Researcher: The target is a helix-turn-helix domain-containing protein from Pseudomonas: MKAASAFSKQSRILAHLLAGESLNRFDAERLGDHCLPTTISSLTSRFGLLFQHEPEQVPNRFGGLTRVVRHSLPESQHGSARSVLVRMLEGKNLKVAA

The starting design is an 83-residue minibinder: SDEEAIELLEYIKENLKSMSDEEVEKAMDEMFRLLSSVSPKVRQEAATIYLIFFVLSMFDKPIPKKRVKQLKEALEELKKEEQ

Backbone model:
């Protein structure tokens, strides 16, 4: 069994969004995902999940603003997302401690 | 009560980011205990949050044997609700 299959970047990002968090690319970088738009797009194309995308501006270190997109999972999608996460975990072998 | 169980589960979910490893372990044990509730709502919520915590807290370490069995029980609970 391999722990990596249950803990893919897709499953981690989905779990955070299902927990009620929203993420922009800087948030995702802190979670180890450097390609958040690709991750979100893959979840949509593979599983049909529908995400909200809200433009936002965040302060940069030069006194200005940087434009990013904040992604969230609407409540209407939580049932589907839970089912996707179940499928991800059932389809994978897990590394078990000895 | 069911309301108290739901409030506890929401508290756990909302505080995941600030929990120590020990607090996560205790929360996962509590969520597993709630899978024995007679309330379908409590069981479904406990299984959902257990799954979230499992993914987020076990990503970089081998999984204890008891957690493998518990995960399977949480997954079975959620599969029942899909019908």
């Amino acid at each position: 069994m391999k722990a990596a299959s249950a803990f893919s970047k897709q499953s981690r990002i989905l779990a955070h969004l299902l927990a009620g968090e929203s993420l922009n690319r800087f948030d995702a970088e802190r979670l180890g995902d450097h390609c958040l738009p690709t991750t979100i797009s893959s979840l949509t194309s593979r599983f049909g999940l529908l995400f909200q995308h809200e433009p936002e501006q965040v302060p940069n270190r030069f006194g200005g603003l940087t434009r990013v997109v904040r992604h969230s999972l609407p409540e209407s999608q939580h049932g589907s997302a839970r089912s996707v996460l179940v499928r991800m975990l059932e389809g994978k072998n897990l590394k078990v401690a000895a | 009560s069911d309301e108290e169980a739901i409030e506890l589960l929401e508290y756990i979910k909302e505080n995941l980011k600030s929990m120590s490893d020990e607090e996560v372990e205790k929360a996962m044990d509590e969520m597993f205990r709630l899978l024995s509730s007679v309330s379908p709502k409590v069981r479904q919520e406990a299984a959902t949050i257990y799954l979230i915590f499992f993914v987020l807290s076990m990503f970089d370490k081998p999984i204890p044997k008891k957690r493998v069995k518990q995960l399977k029980e949480a997954l079975e609970e959620l599969k029942k609700e899909e019908q």

How does it sit?

Modeller: All structures and binding effects here are computed and would need confirming by experiment. Binder helix 3 lays Leu51, Ile52, Val55 and Leu56 across target helices, around Ala15 and Leu89. In the following loop, Phe59 meets target Phe7 and Arg12, while Ile63 forms backbone hydrogen bonds with target Lys95 and Ala97. On helix 4, Leu78 rests against target Arg82 and Val86, and Lys79 forms a salt bridge with target Glu90.

Researcher: Is L78T with K79A beneficial, detrimental or neutral?

Modeller: Strongly detrimental, by prediction. Both helix 4 positions lose their contacts, the pose shifts, and binder Ile63 loses its bond to target Lys95. Removing hydrophobic packing and a salt bridge probably loosens this end, though their effects cannot be separated.

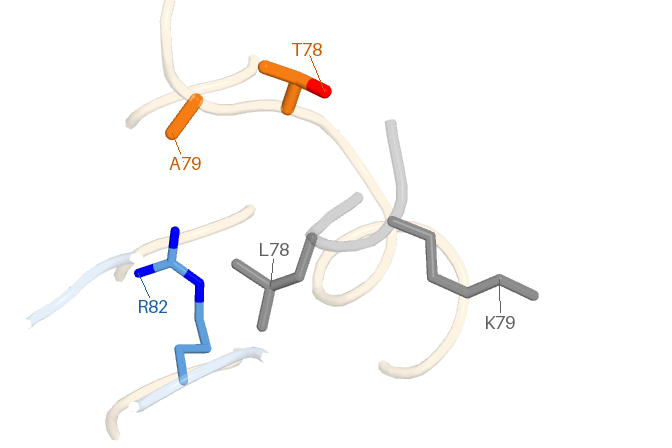
L78T and K79A near target Arg82, with the old binder laid onto the new pose; old side chains are gray, new ones orange and target residues blue. Each close-up shows one of several predicted models, with close polar atoms joined by dashes; the text counts only contacts that most of the models share.

Researcher: I need something at least as good as the incumbent, our best design so far. Does I52L with I63E clear that bar?

Modeller: No, it is predicted to fall far short. Ile52 on helix 3 contacts target Leu18 and Ala19, and Ile63 contacts target Phe7 and Leu94, but the candidate cannot be placed reliably. A charge beside that last, hydrophobic pair may be costly.

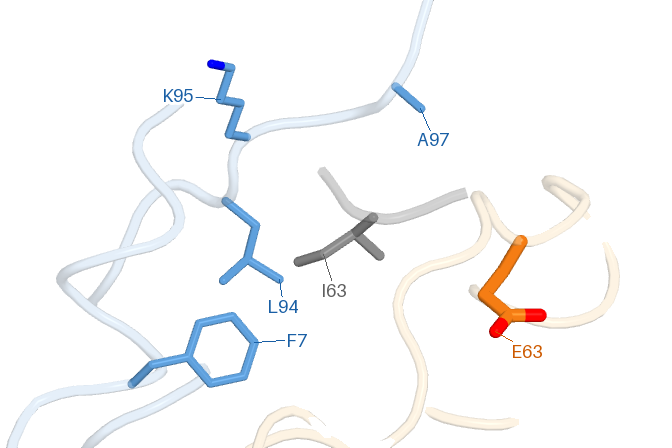
I63E laid onto the earlier pose, beside target Phe7, Leu94, Lys95 and Ala97.

Researcher: Does K72E leave the target bound more firmly?

Modeller: Yes, more firmly in the prediction, so it becomes the incumbent. Neither side chain at this helix 4 position steadily touches the target. Binder Phe59 gains packing and a backbone hydrogen bond with target Ser5, while binder Val55 loses target Ser11. These contacts don't directly explain the improvement.

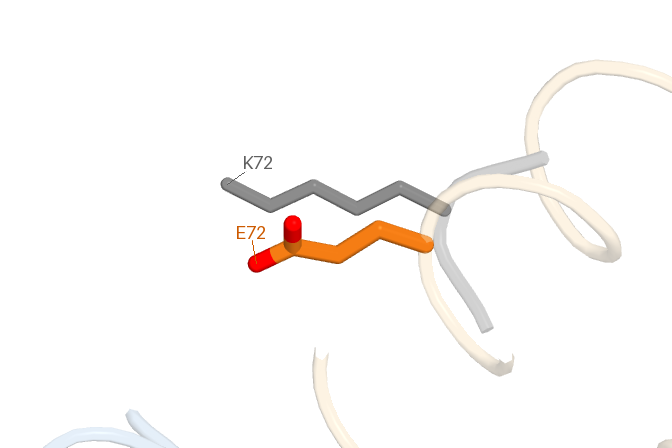
K72E, with no target residue close enough to draw.

Researcher: Do L16F, F59Y and K79E together strengthen or weaken binding?

Modeller: They are predicted to weaken it greatly, leaving no trustworthy pose. Leu16 on helix 1 has no lasting contact to lose. Glu79 would face like-charged target Glu90, and Tyr59 adds a hydroxyl to a ring surrounded by target residues, so both are plausible causes.

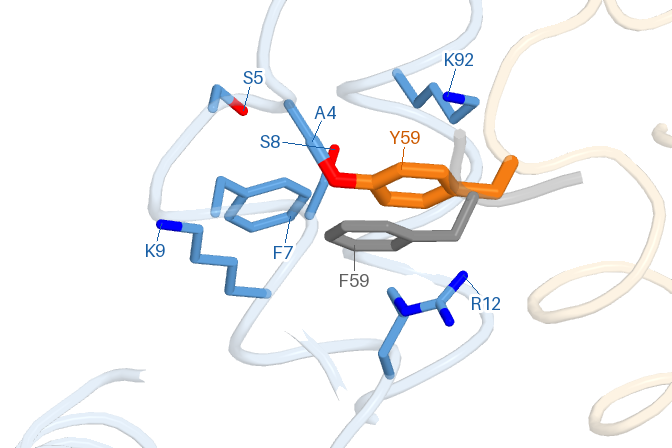
F59Y among target Ser5, Phe7, Ser8, Lys9 and Arg12.

Researcher: Is combining L56V, M58Y and L71F neutral?

Modeller: No, it is predicted to be beneficial, and all three carry forward. On helix 4, Phe71 packs against target Leu89 and Leu94, which leucine only grazes. On helix 3, Val56 keeps target His16 but loses Ala15, and Tyr58 gives up a faint contact with target Phe7. Binder Asp60 gains a salt bridge to target Arg12, while binder Leu51 loses some packing. The larger ring at 71 may fill a hydrophobic gap, but no candidate isolates it.

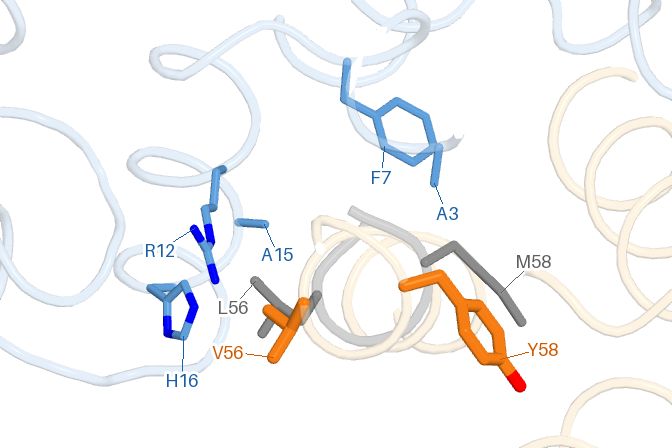
L56V and M58Y near target Phe7, Arg12, Ala15 and His16.

Researcher: Can I order E7K, V56A and I63V together without losing binding?

Modeller: Yes, predicted binding holds steady, and the incumbent stays. Position 7 on helix 1 remains out of contact, and Ala56 still reaches target His16. Val63 trades packing against target Ala3 and Leu94 for backbone bonds to Lys95 and Ala97, but binder Asp60 loses its salt bridge. Gains and losses may cancel.

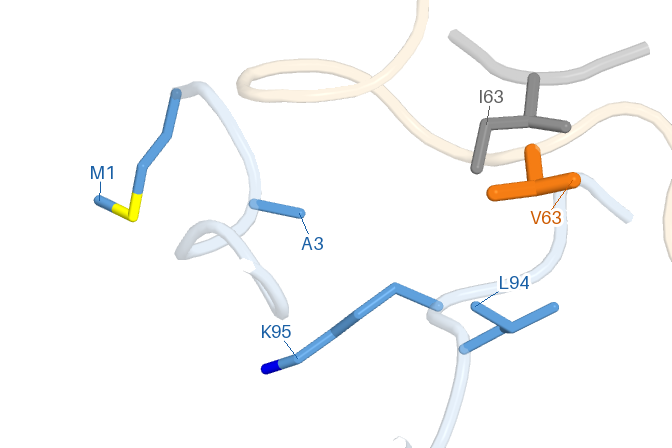
I63V beside target Met1, Ala3, Leu94 and Lys95.

Researcher: Which label fits K17H, K61W and L78M: beneficial, detrimental or neutral?

Modeller: Detrimental, as modelled. His17 on helix 1 only brushes target Glu21, where lysine packs, and Trp61 in the loop finds no lasting partner. Met78 keeps target Val86. Binder Ile52 loses target Ala19, and binder Glu82 comes close to target Glu90, suggesting repulsion.

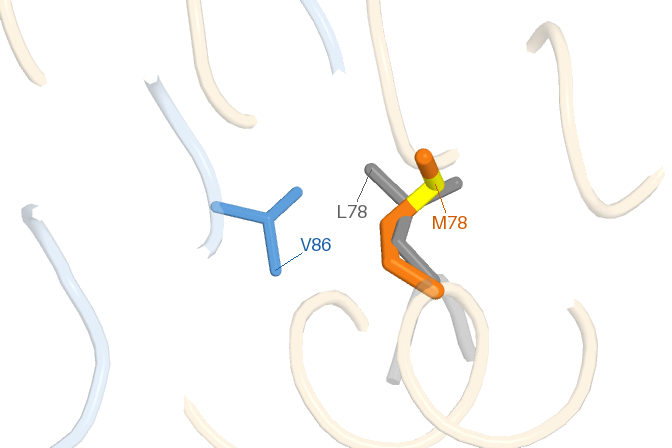
L78M beside target Val86.

Researcher: Does Q44Y with I63A at least match the incumbent?

Modeller: No, predicted binding falls short. Tyr44 on helix 3 settles against target Arg82, which glutamine hardly reaches. Ala63 makes backbone bonds to target Lys95 and Ala97 but gives up Ala3 and Leu94. Alanine may be too small, although the tyrosine could also be responsible.

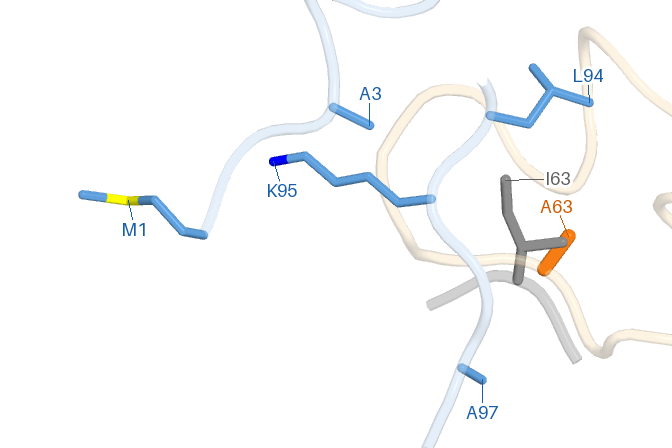
I63A near target Ala3, Leu94, Lys95 and Ala97.

Researcher: Is the target held more firmly with F59Q and K79L?

Modeller: No, less firmly, by prediction. Gln59 hydrogen-bonds to target Ser5 and His16 but loses the ring's packing against Phe7, Ser8 and Lys9. Leu79 touches target Val86 and Glu90 but cannot form a salt bridge, and binder Asp60 loses its own. The new contacts apparently fail to compensate.

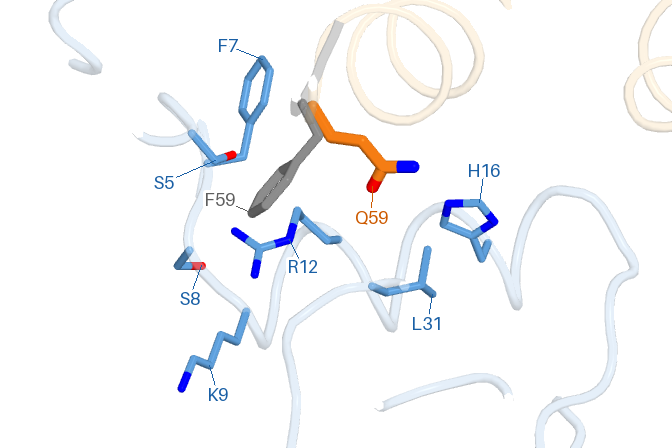
F59Q among target Ser5, Phe7, Arg12 and His16.

Researcher: Do K13R, Q44R and V56A strengthen or weaken binding?

Modeller: They are predicted to weaken it. Arg13 on helix 1 leaves target Ala19 to hydrogen-bond with His78. Arg44 makes no steady contact, perhaps repelled by target Arg82, while Ala56 contacts target Ala15 and His16. The pose shifts and binder Phe59 loses much of its packing, a plausible cost.

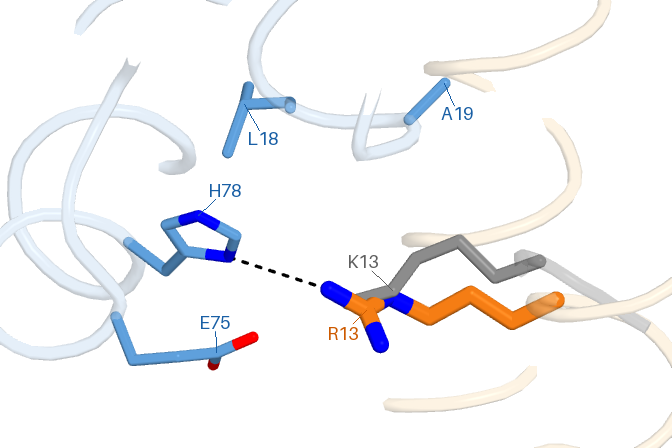
K13R near target Leu18, Ala19, Glu75 and His78.

Researcher: Is Q44L a neutral substitution?

Modeller: Yes, neutral in the prediction, so it is not kept. Leucine makes fuller contact with target Arg82, while binder Ile63 loses target Ala3. Extra packing at 44 seems to offer little.

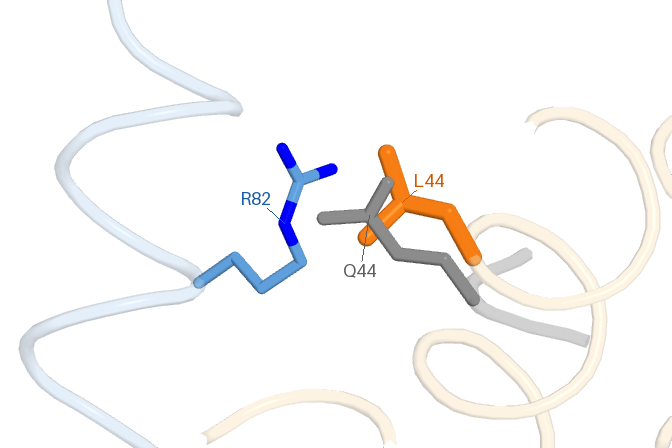
Q44L beside target Arg82.

Researcher: Can I order K13W, V55S and Y58W without worrying about binding?

Modeller: No, binding is expected to drop sharply, and no dependable pose emerges. In the incumbent, Lys13 touches target Ala19, Tyr58 has no steady partner, and Val55 sits against target Arg12, Ala15 and Leu89. Polar serine may suit that largely hydrophobic patch poorly, though either bulky tryptophan could contribute.

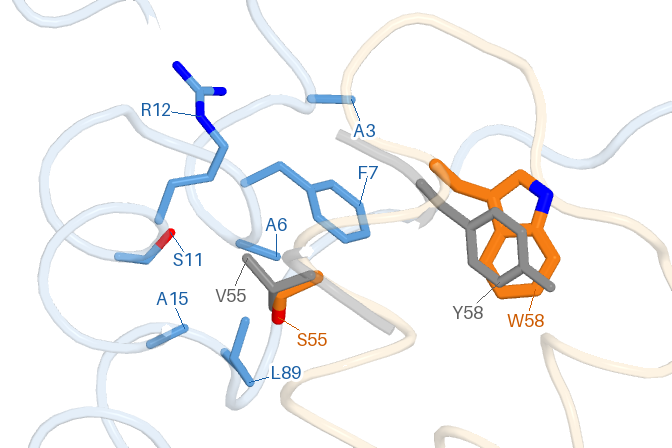
V55S and Y58W near target Phe7, Arg12, Ala15 and Leu89.

Researcher: How would you label E7K alone?

Modeller: Neutral for predicted binding, and the incumbent stays. Neither side chain engages the target, which probably explains why reversing the charge is tolerated.

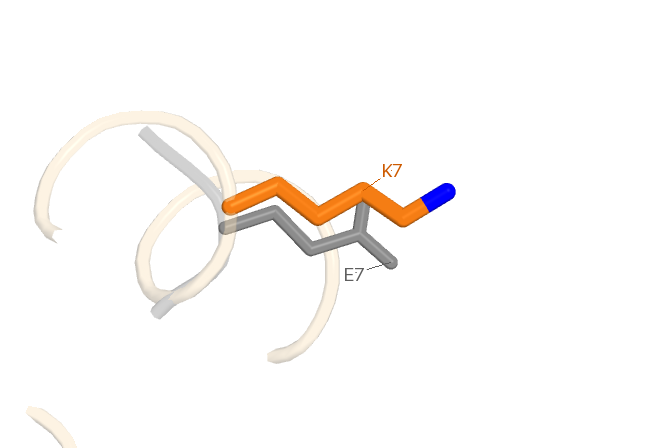
E7K, with no target residue near enough to show.

Researcher: Does I63V with E82M meet the incumbent's standard?

Modeller: Yes, it is predicted to surpass it, and both carry forward. Val63 again makes backbone bonds to target Lys95 and Ala97. On helix 4, Glu82 only skims target Ser83 and Val86, whereas methionine packs against both and Arg87. Its flexible, nonpolar chain plausibly suits that surface, though neither substitution appears alone.

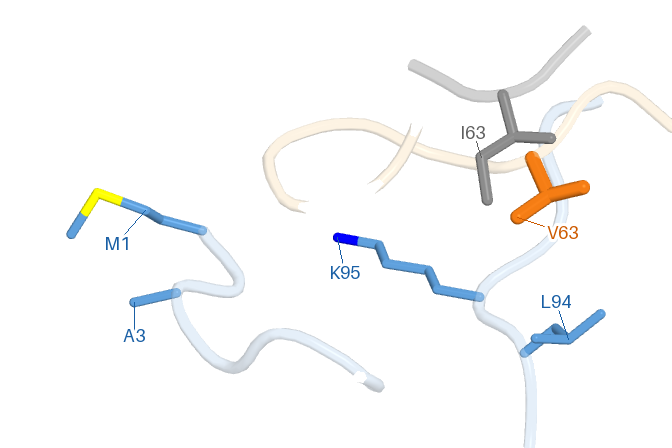
I63V near target Met1, Ala3, Leu94 and Lys95.

Researcher: Does V63W hold the target more firmly?

Modeller: No, less firmly, as computed. Tryptophan contacts target Ala6, Phe7 and Leu94 but loses both backbone bonds, and binder Phe54 loses target Leu94. The bulky ring probably keeps the two backbones from pairing.

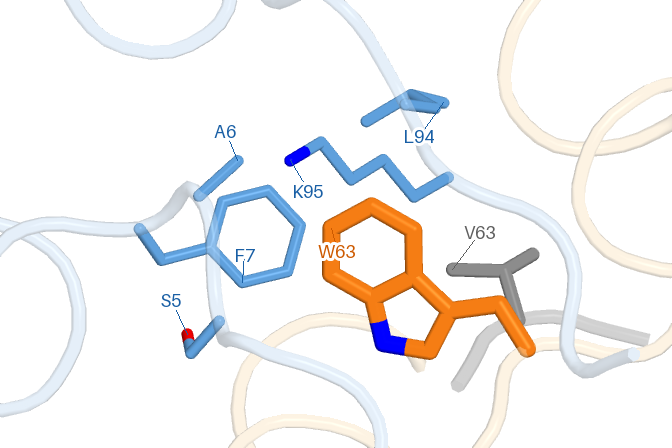
V63W among target Ala6, Phe7, Leu94 and Lys95.

Researcher: Does L51A with P62V strengthen or weaken binding?

Modeller: It is predicted to weaken it greatly. Val62 retains proline's loop contact with target Ala97, but Ala51 on helix 3 no longer reaches target Leu89. Lost hydrophobic packing is a likely cause, although replacing proline may also loosen the loop.

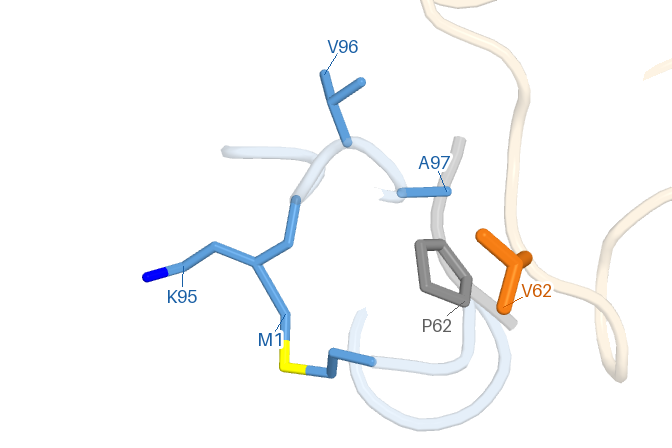
P62V beside target Lys95, Val96 and Ala97.

Researcher: Which design is best overall?

Modeller: The one carrying L56V, M58Y, I63V, L71F, K72E and E82M, predicted to bind far better than the start, with a confidently modelled interface: SDEEAIELLEYIKENLKSMSDEEVEKAMDEMFRLLSSVSPKVRQEAATIYLIFFVVSYFDKPVPKKRVKQFEEALEELKKEMQ

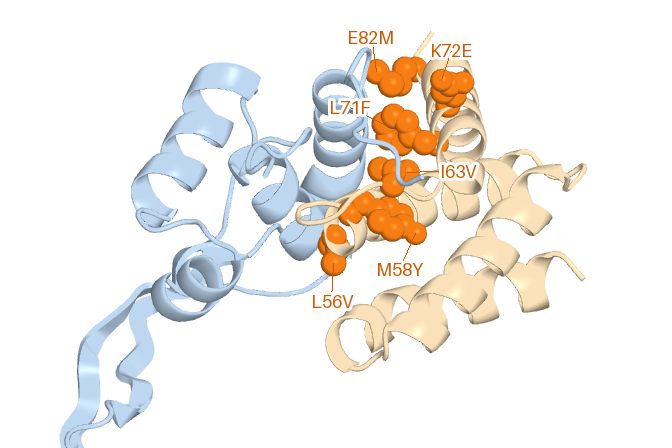
The final complex, with the target pale blue, the binder pale orange and side chains that differ from the start as orange spheres.

Researcher: What does this target want from a binder?

Modeller: The predictions favor hydrophobic Leu51, Ile52 and Val55 on helix 3, covering target Ala15 and Leu89. In the loop, they favor aromatic Phe59 and acidic Asp60 by target Arg12, and compact Val63 pairing its backbone with target Lys95 and Ala97. On helix 4, they favor nonpolar Phe71, Leu78 and Met82 along target Leu94, Leu89 and Val86, with positive Lys79 opposite target Glu90.

They disfavor tryptophan at binder position 63. Combined substitutions also suggest avoiding shorter side chains at 51 or 78, polar ones at 55 or 59, a negative charge at 63, and loss of the positive charge at 79.